# Editing a minibinder against HypA

The target was the hydrogenase maturation factor HypA from Bacillota.

Target sequence: MHELAVTEGMLKVVLRHAELNRAKQVVAITLQIGEMTDIVDEWLRRYFDYLSRGTIAEGAEITIRRTPAVFCCEDCGAEYVVNIKAGDGFSCPECGTNKVDLVSGREFLVQELKVI

Starting minibinder sequence: GTIRLPPPNRRLKLKYREGGETYDFRVIITIVIPGLDVTFRARDFVLVVNVLDYLEEDDPDRYEVEVIRATRDGEPVEVSLEIIRALLRLVEAQ

Every structure and every verdict on binding below came from a computed prediction of the interface, not from measurement.

## Round 1: I33V

I33V ranked worse than the starting design. Binder I33 sat in a loop, touching target G9, M10, F108, L109 and V110 and making a backbone hydrogen bond with F108. Valine, one carbon shorter, kept that bond but no longer reached M10 or V110. This hydrophobic patch probably needed the longer side chain to fill it, and the starting design remained the current lead.

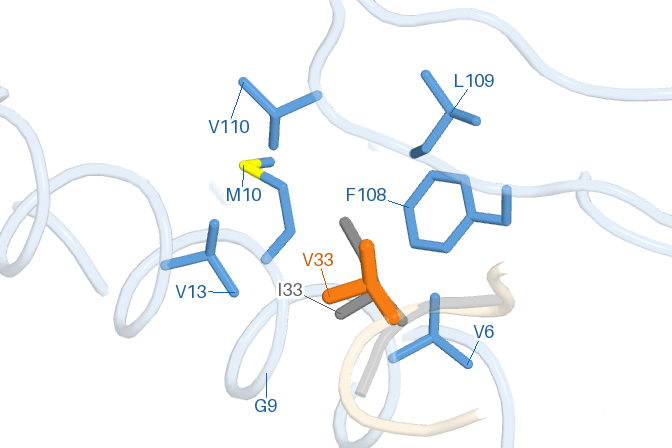
Binder edit I33V near target G9, M10, F108, L109 and V110, with the old side chain in gray, the new one in orange and target residues in blue. Each close-up shows one of several predicted models, with close polar atoms joined by dashes; the text follows the consensus of the predictions, so the two can differ.

## Round 2: I68E

I68E was predicted to be helpful. The isoleucine, in the binder's sixth strand, had made no lasting contact with the target, whereas glutamate formed a salt bridge with target R106. Binder L55 also gained a contact with target V13. Pairing a negative charge with the arginine was the likely source of the gain, and this variant became the current lead.

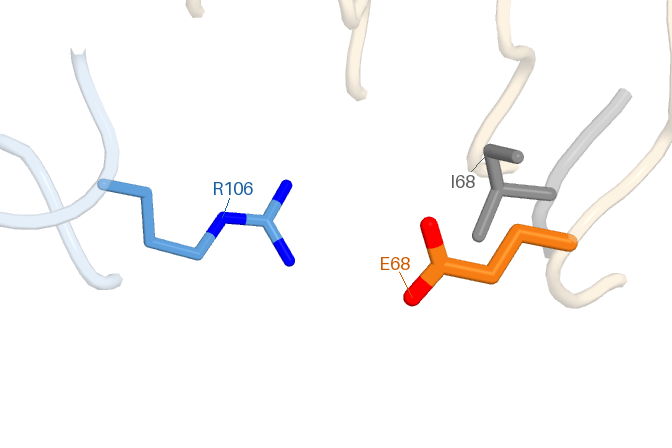
Binder edit I68E beside target R106.

## Round 3: L55E

With L55E, predicted affinity was far lower. Binder L55, a loop residue, had rested against G9 and V13 on a target helix. The variant could not be placed reliably on the target, so its contacts were unknown. A carboxylate gives up favorable interactions with water when pressed against a nonpolar surface, which may explain the result. The edit was discarded.

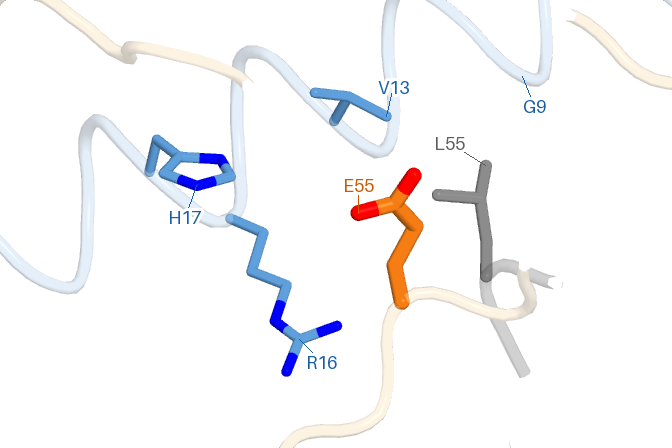
Binder edit L55E near target G9, V13, R16 and H17, with the variant laid onto the earlier design's pose.

## Round 4: L5F + E68S

L5F + E68S ranked far worse than the current lead. In the binder's first strand, phenylalanine kept the leucine's contacts with target H17 and V110 and its backbone hydrogen bond with Q111, while spreading across Q111, E112 and L113. Serine at binder position 68 gave up the salt bridge with target R106, and binder L55 lost touch with target V13.

Undoing the gains of round 2 was a plausible cause, although the two edits were not tested separately. Neither was kept.

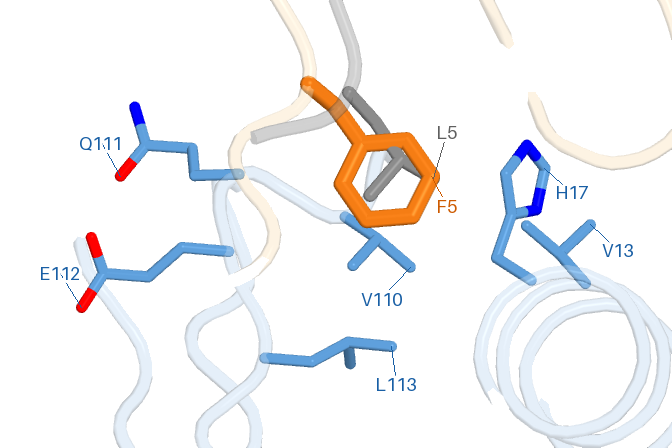
Binder edit L5F among target V13, H17, V110, Q111, E112 and L113.

## Round 5: R10M + R11N

The pair R10M + R11N was predicted to be harmful. Position 10, in the binder's second strand, did not engage the target with either side chain. Binder R11, however, had formed a salt bridge with target E79 and lain against V103, and the short, neutral asparagine did neither. A hydrogen bond from binder T2 to target K114 also disappeared. The contacts pointed to R11N as the likelier cause, without isolating it, and the current lead stayed unchanged.

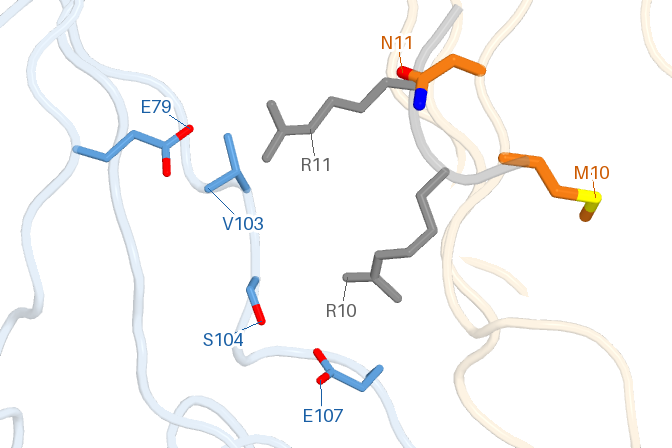
Binder edits R11N and R10M near target E79, V103, S104 and E107.

## Round 6: I28L + I31F

Predicted affinity was lower for I28L + I31F, both in the binder's third strand. I28 had leaned on target V103, but leucine, which branches farther from the backbone, only grazed L102. F31 preserved the backbone hydrogen bond with target F108 and the contact with L109, gaining no new partner for its extra bulk. Binder R41 also stopped resting against target E74. A poorer fit at position 28 may have contributed, and both edits were dropped.

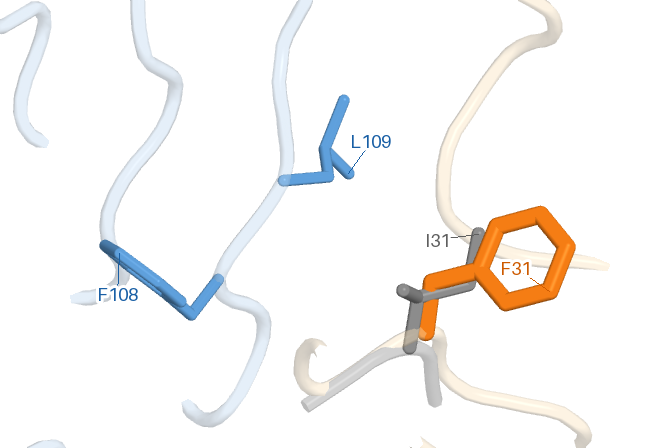
Binder edit I31F beside target F108 and L109.

## Round 7: G1R + I31S + R62D

G1R + I31S + R62D ranked worse. At the binder's N terminus, arginine kept the backbone hydrogen bond with target V115, lay against that residue and added a hydrogen bond to the backbone of target N21. Binder S31 still met target F108 and L109, and loop position 62 had no persistent partner before or after.

Apart from the lost bond between binder T2 and target K114, the contacts offered little explanation. Serine may have supported the strand less well than isoleucine. The current lead was retained.

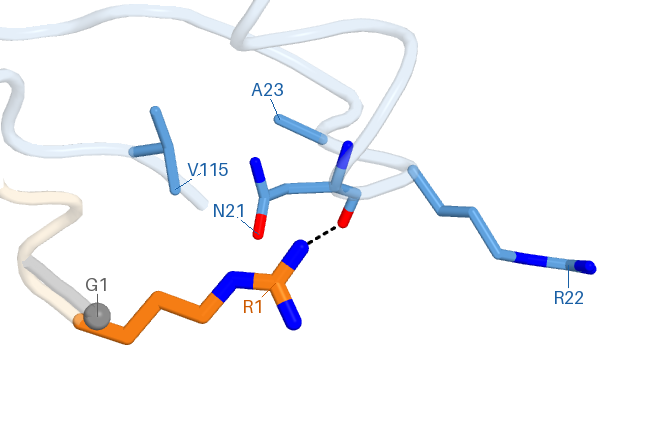
Binder edit G1R near target N21, R22, A23 and V115.

## Round 8: P8G

P8G was predicted to be harmless, ranking about level with the current lead. The proline, in a binder loop, had no consistent target contact in that design, and the more flexible glycine merely brushed target L109. Binder R26 lost its salt bridge with target D101, and binder I33 lost contact with target M10, at no evident cost. A missing contact therefore did not always mean a poorer design. The edit was not adopted in this round.

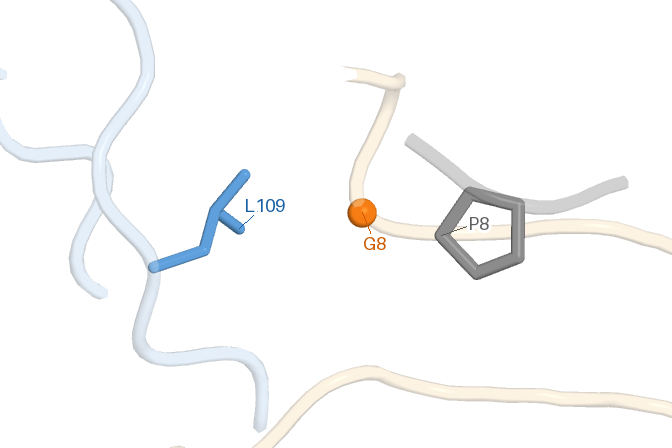
Binder edit P8G near target L109, with the old binder laid onto the new pose.

## Round 9: G1L + R41M + E56G

Together, G1L + R41M + E56G were predicted to be very harmful. Binder G1 had made a backbone hydrogen bond with target V115. Binder R41, in the fourth strand, had formed salt bridges with target E74 and D101, and binder E56, in a loop, had formed one with target K12.

The prediction gave no trustworthy arrangement for the new complex. Neither methionine nor glycine can form a salt bridge, so losing charge pairing at two sites was a reasonable suspect, though no single edit could be blamed. All were rejected.

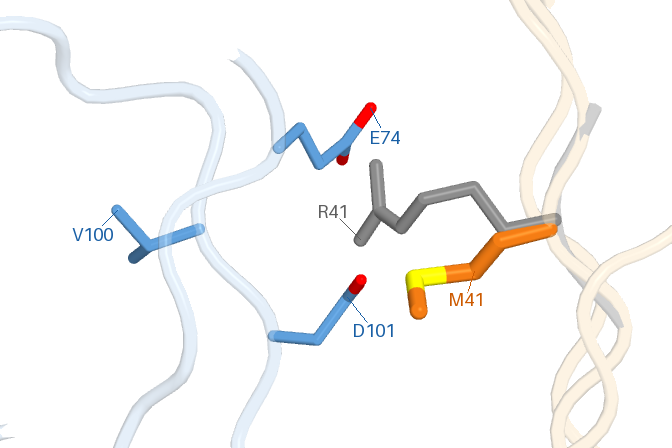
Binder edit R41M near target E74, V100 and D101, with the variant laid onto the earlier design's pose.

## Round 10: R4N + I28T + R41Q

R4N + I28T + R41Q had lower predicted affinity than the current lead. Binder N4 only skimmed target Q111 and E112, where arginine had formed a salt bridge with E112. The smaller, more polar T28 lost target V103. Binder Q41 made a hydrogen bond to target D101 in place of the salt bridges with E74 and D101, and the bond from binder T2 to target K114 was lost.

Neutral amides appeared to be poor substitutes for arginine opposite acidic residues, but the change at position 28 could also have mattered. None was carried forward.

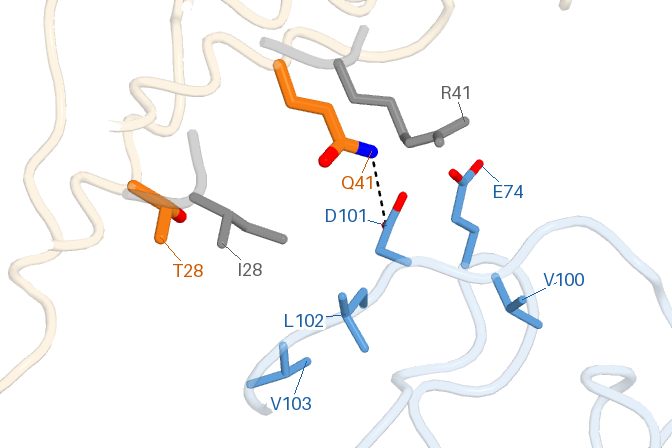
Binder edits R41Q and I28T near target E74, V100, D101, L102 and V103.

## Round 11: D37Y + L52M

D37Y + L52M ranked better. In the binder's fourth strand, D37 had formed a salt bridge with target R106, and tyrosine lay against that arginine instead. Binder V32 gained contact with R106 too, while loop position 52 engaged the target as neither leucine nor methionine. The gain came despite the loss of links from binder T2, R26 and R41 to target K114, D101 and E74, respectively.

Aromatic rings can interact favorably with arginine's flat, charged end. With binder E68 available to supply a negative charge, a ring may have been more useful than a second carboxylate, although L52M could have contributed. Both edits entered the current lead.

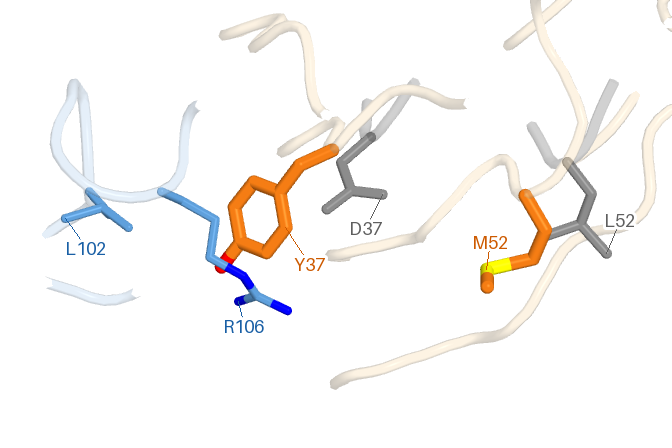
Binder edits D37Y and L52M, with target L102 and R106.

## Round 12: V32Y

On its own, V32Y was predicted to be harmful. The valine, in the binder's third strand, had touched target R106. Tyrosine reached instead to target H2, V6, T37, I39 and F108, and made a hydrogen bond with H2. Binder I28 gained contact with target D101, and binder R41 recovered its salt bridge with target E74.

However, binder I3 and L55 lost their contacts with target H17 and V13, respectively. Accommodating the large ring may have loosened the fit along that helix, and the current lead stood.

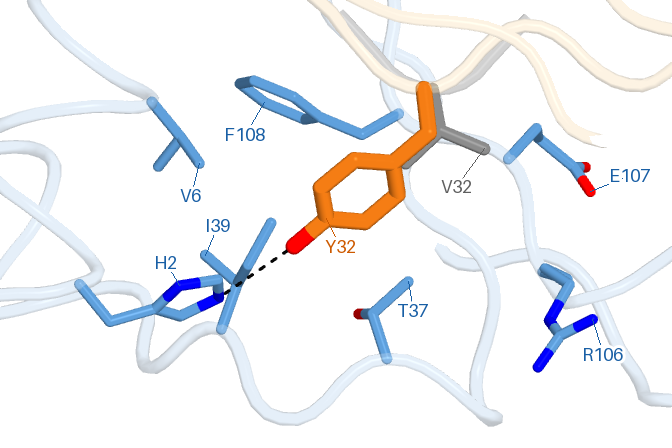
Binder edit V32Y among target H2, V6, T37, I39, R106, E107 and F108.

## Round 13: L5F + P8G + V32Y

Predicted affinity was higher with L5F + P8G + V32Y. Binder F5 kept the backbone hydrogen bond with target Q111 and covered V13, H17, V110, Q111 and L113, a wider area than leucine had. Binder G8 only lightly met target Q32, E107 and L109, which proline had contacted in the current lead. Binder Y32 again bonded to target H2 and nestled against V6, T37, I39 and F108. New hydrogen bonds joined binder N9 to target E107 and binder R43 to target E74, the latter involving the backbone.

As in round 12, binder I3 and L55 lost target H17 and V13, but this time F5 touched both. The phenylalanine may have compensated, with glycine letting the loop adjust. Each edit had appeared earlier in a variant that brought no gain, so their value seemed to depend on context. The combination became the current lead.

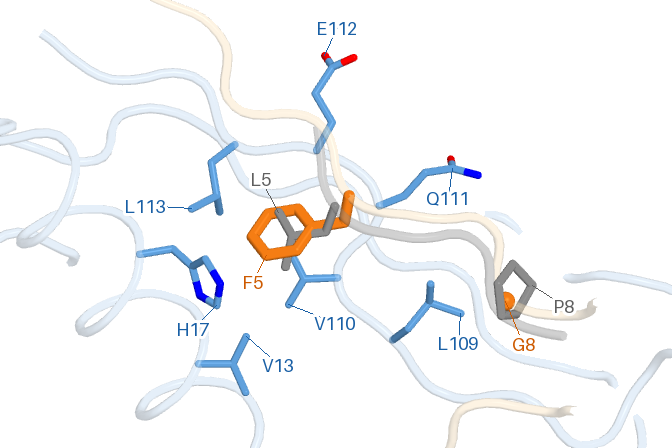
Binder edits L5F and P8G near target V13, H17, L109, V110, Q111, E112 and L113.

## Round 14: F5Y + R43N

F5Y + R43N left predicted affinity about the same. The hydroxyl on binder Y5 allowed a hydrogen bond with target H17, but the ring no longer touched V13. In a binder loop, N43 kept the backbone hydrogen bond to target E74 and added a bond to K99. Binder G8 and R41 gained contacts with target Q32 and K99, respectively, while binder I33 lost target G9. Polar gains may have offset lost packing, and the current lead was kept.

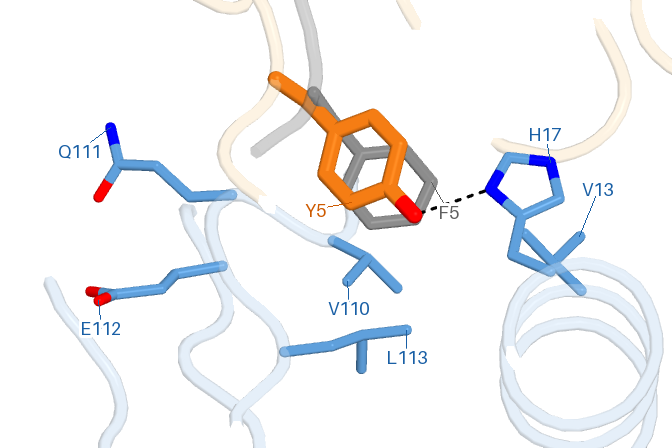
Binder edit F5Y among target V13, H17, V110, Q111, E112 and L113.

## Round 15: F5Y + Y37N

F5Y + Y37N ranked far worse. Binder Y5 made the same contacts as in round 14, but N37 did not hold on to target R106. Binder R26 and R43 lost their links to target E74, and binder D44 lost its salt bridge with target K99, although binder R41 regained a bridge to E74.

Because F5Y had been tolerated alongside R43N, removing the ring at position 37 was the likelier cause, in keeping with round 11. Neither edit was retained.

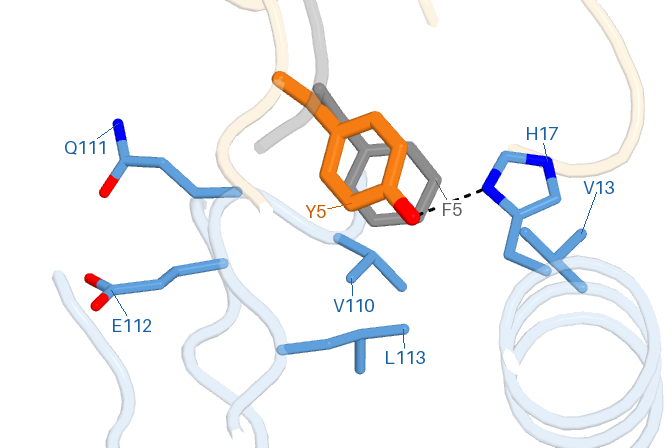
Binder edit F5Y beside target V13, H17, V110, Q111, E112 and L113.

## Round 16: R41V

The single edit R41V lowered predicted affinity. Binder R41 had stretched along target E74 and D101 and formed a salt bridge with D101, whereas valine scarcely reached E74. Binder R43 and D44 also lost their links to target E74 and K99. New bonds from binder R26 to target D101 and from binder N9 to target S104 evidently did not compensate.

Together with rounds 9 and 10, this suggested that the acidic patch favored a long, positive side chain. Arginine stayed.

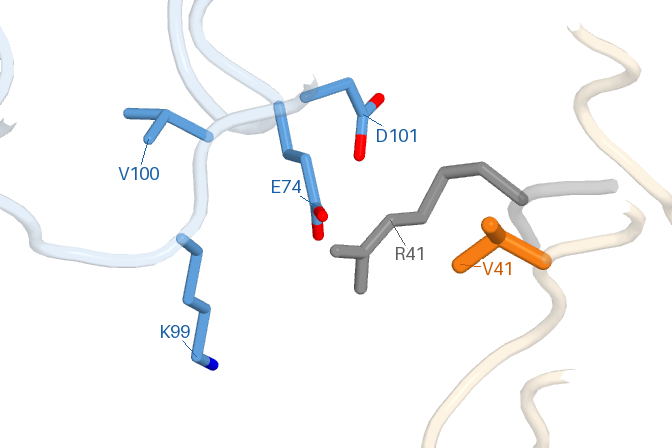
Binder edit R41V near target E74, K99, V100 and D101.

## Round 17: P7K + A42V

P7K + A42V ranked worse than the current lead. Binder P7, in a loop, had only grazed target L109, and binder A42, in the fourth strand, had done the same with target E74. Neither replacement maintained a contact. Binder N9 shifted its packing from target S104 to E107, and binder Y32 lost its hydrogen bond with target H2. These small changes did not clearly explain the result, though proline may have helped shape the loop. Both edits were dropped.

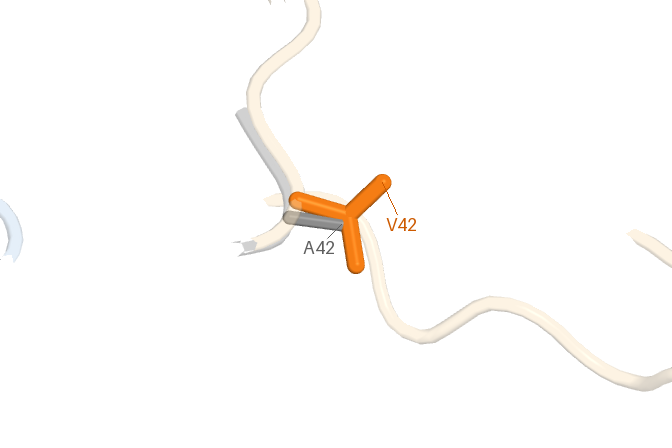
Binder edit A42V, with no target residue close enough to be drawn.

## The final design

The best design was the one from round 13, which carried L5F + P8G + V32Y + D37Y + L52M + I68E. It ranked far better than the start, and its interface was predicted with confidence.

Final sequence: GTIRFPPGNRRLKLKYREGGETYDFRVIITIYIPGLYVTFRARDFVLVVNVMDYLEEDDPDRYEVEVERATRDGEPVEVSLEIIRALLRLVEAQ

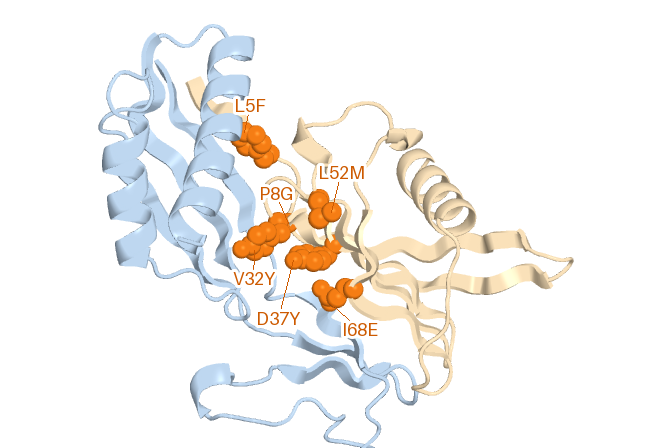
The whole final complex, with the target in pale blue, the binder in pale orange and side chains that differ from the start as orange spheres.

## What the predictions favored for HypA

The modelled interface rested on backbone hydrogen bonds, from binder positions 1, 3 and 5 to target V115, L113 and Q111, and from positions 31 and 33 to target F108. Around these, the predictions favored isoleucine at binder 33 and an aromatic ring at binder 5, both against the target's helical face near V13. Tyrosine at binder 32, reaching toward target H2 and I39, was favored only in company with F5 and G8. Isoleucine at binder 28 appeared to suit target V103.

Among the charged sites, target R106 was best served by glutamate at binder 68 together with tyrosine at 37. Arginine was favored at binder 41, facing target E74 and D101. Evidence from combined edits also supported arginines at binder 4 and 11, facing target E112 and E79.

The predictions argued against shortening binder I33, placing an acid at binder 55, neutralizing those arginines, or putting small polar residues at 37 and 68. Extra contacts alone did not ensure higher predicted affinity, and a bulky side chain was favored only when the surrounding binder residues suited it.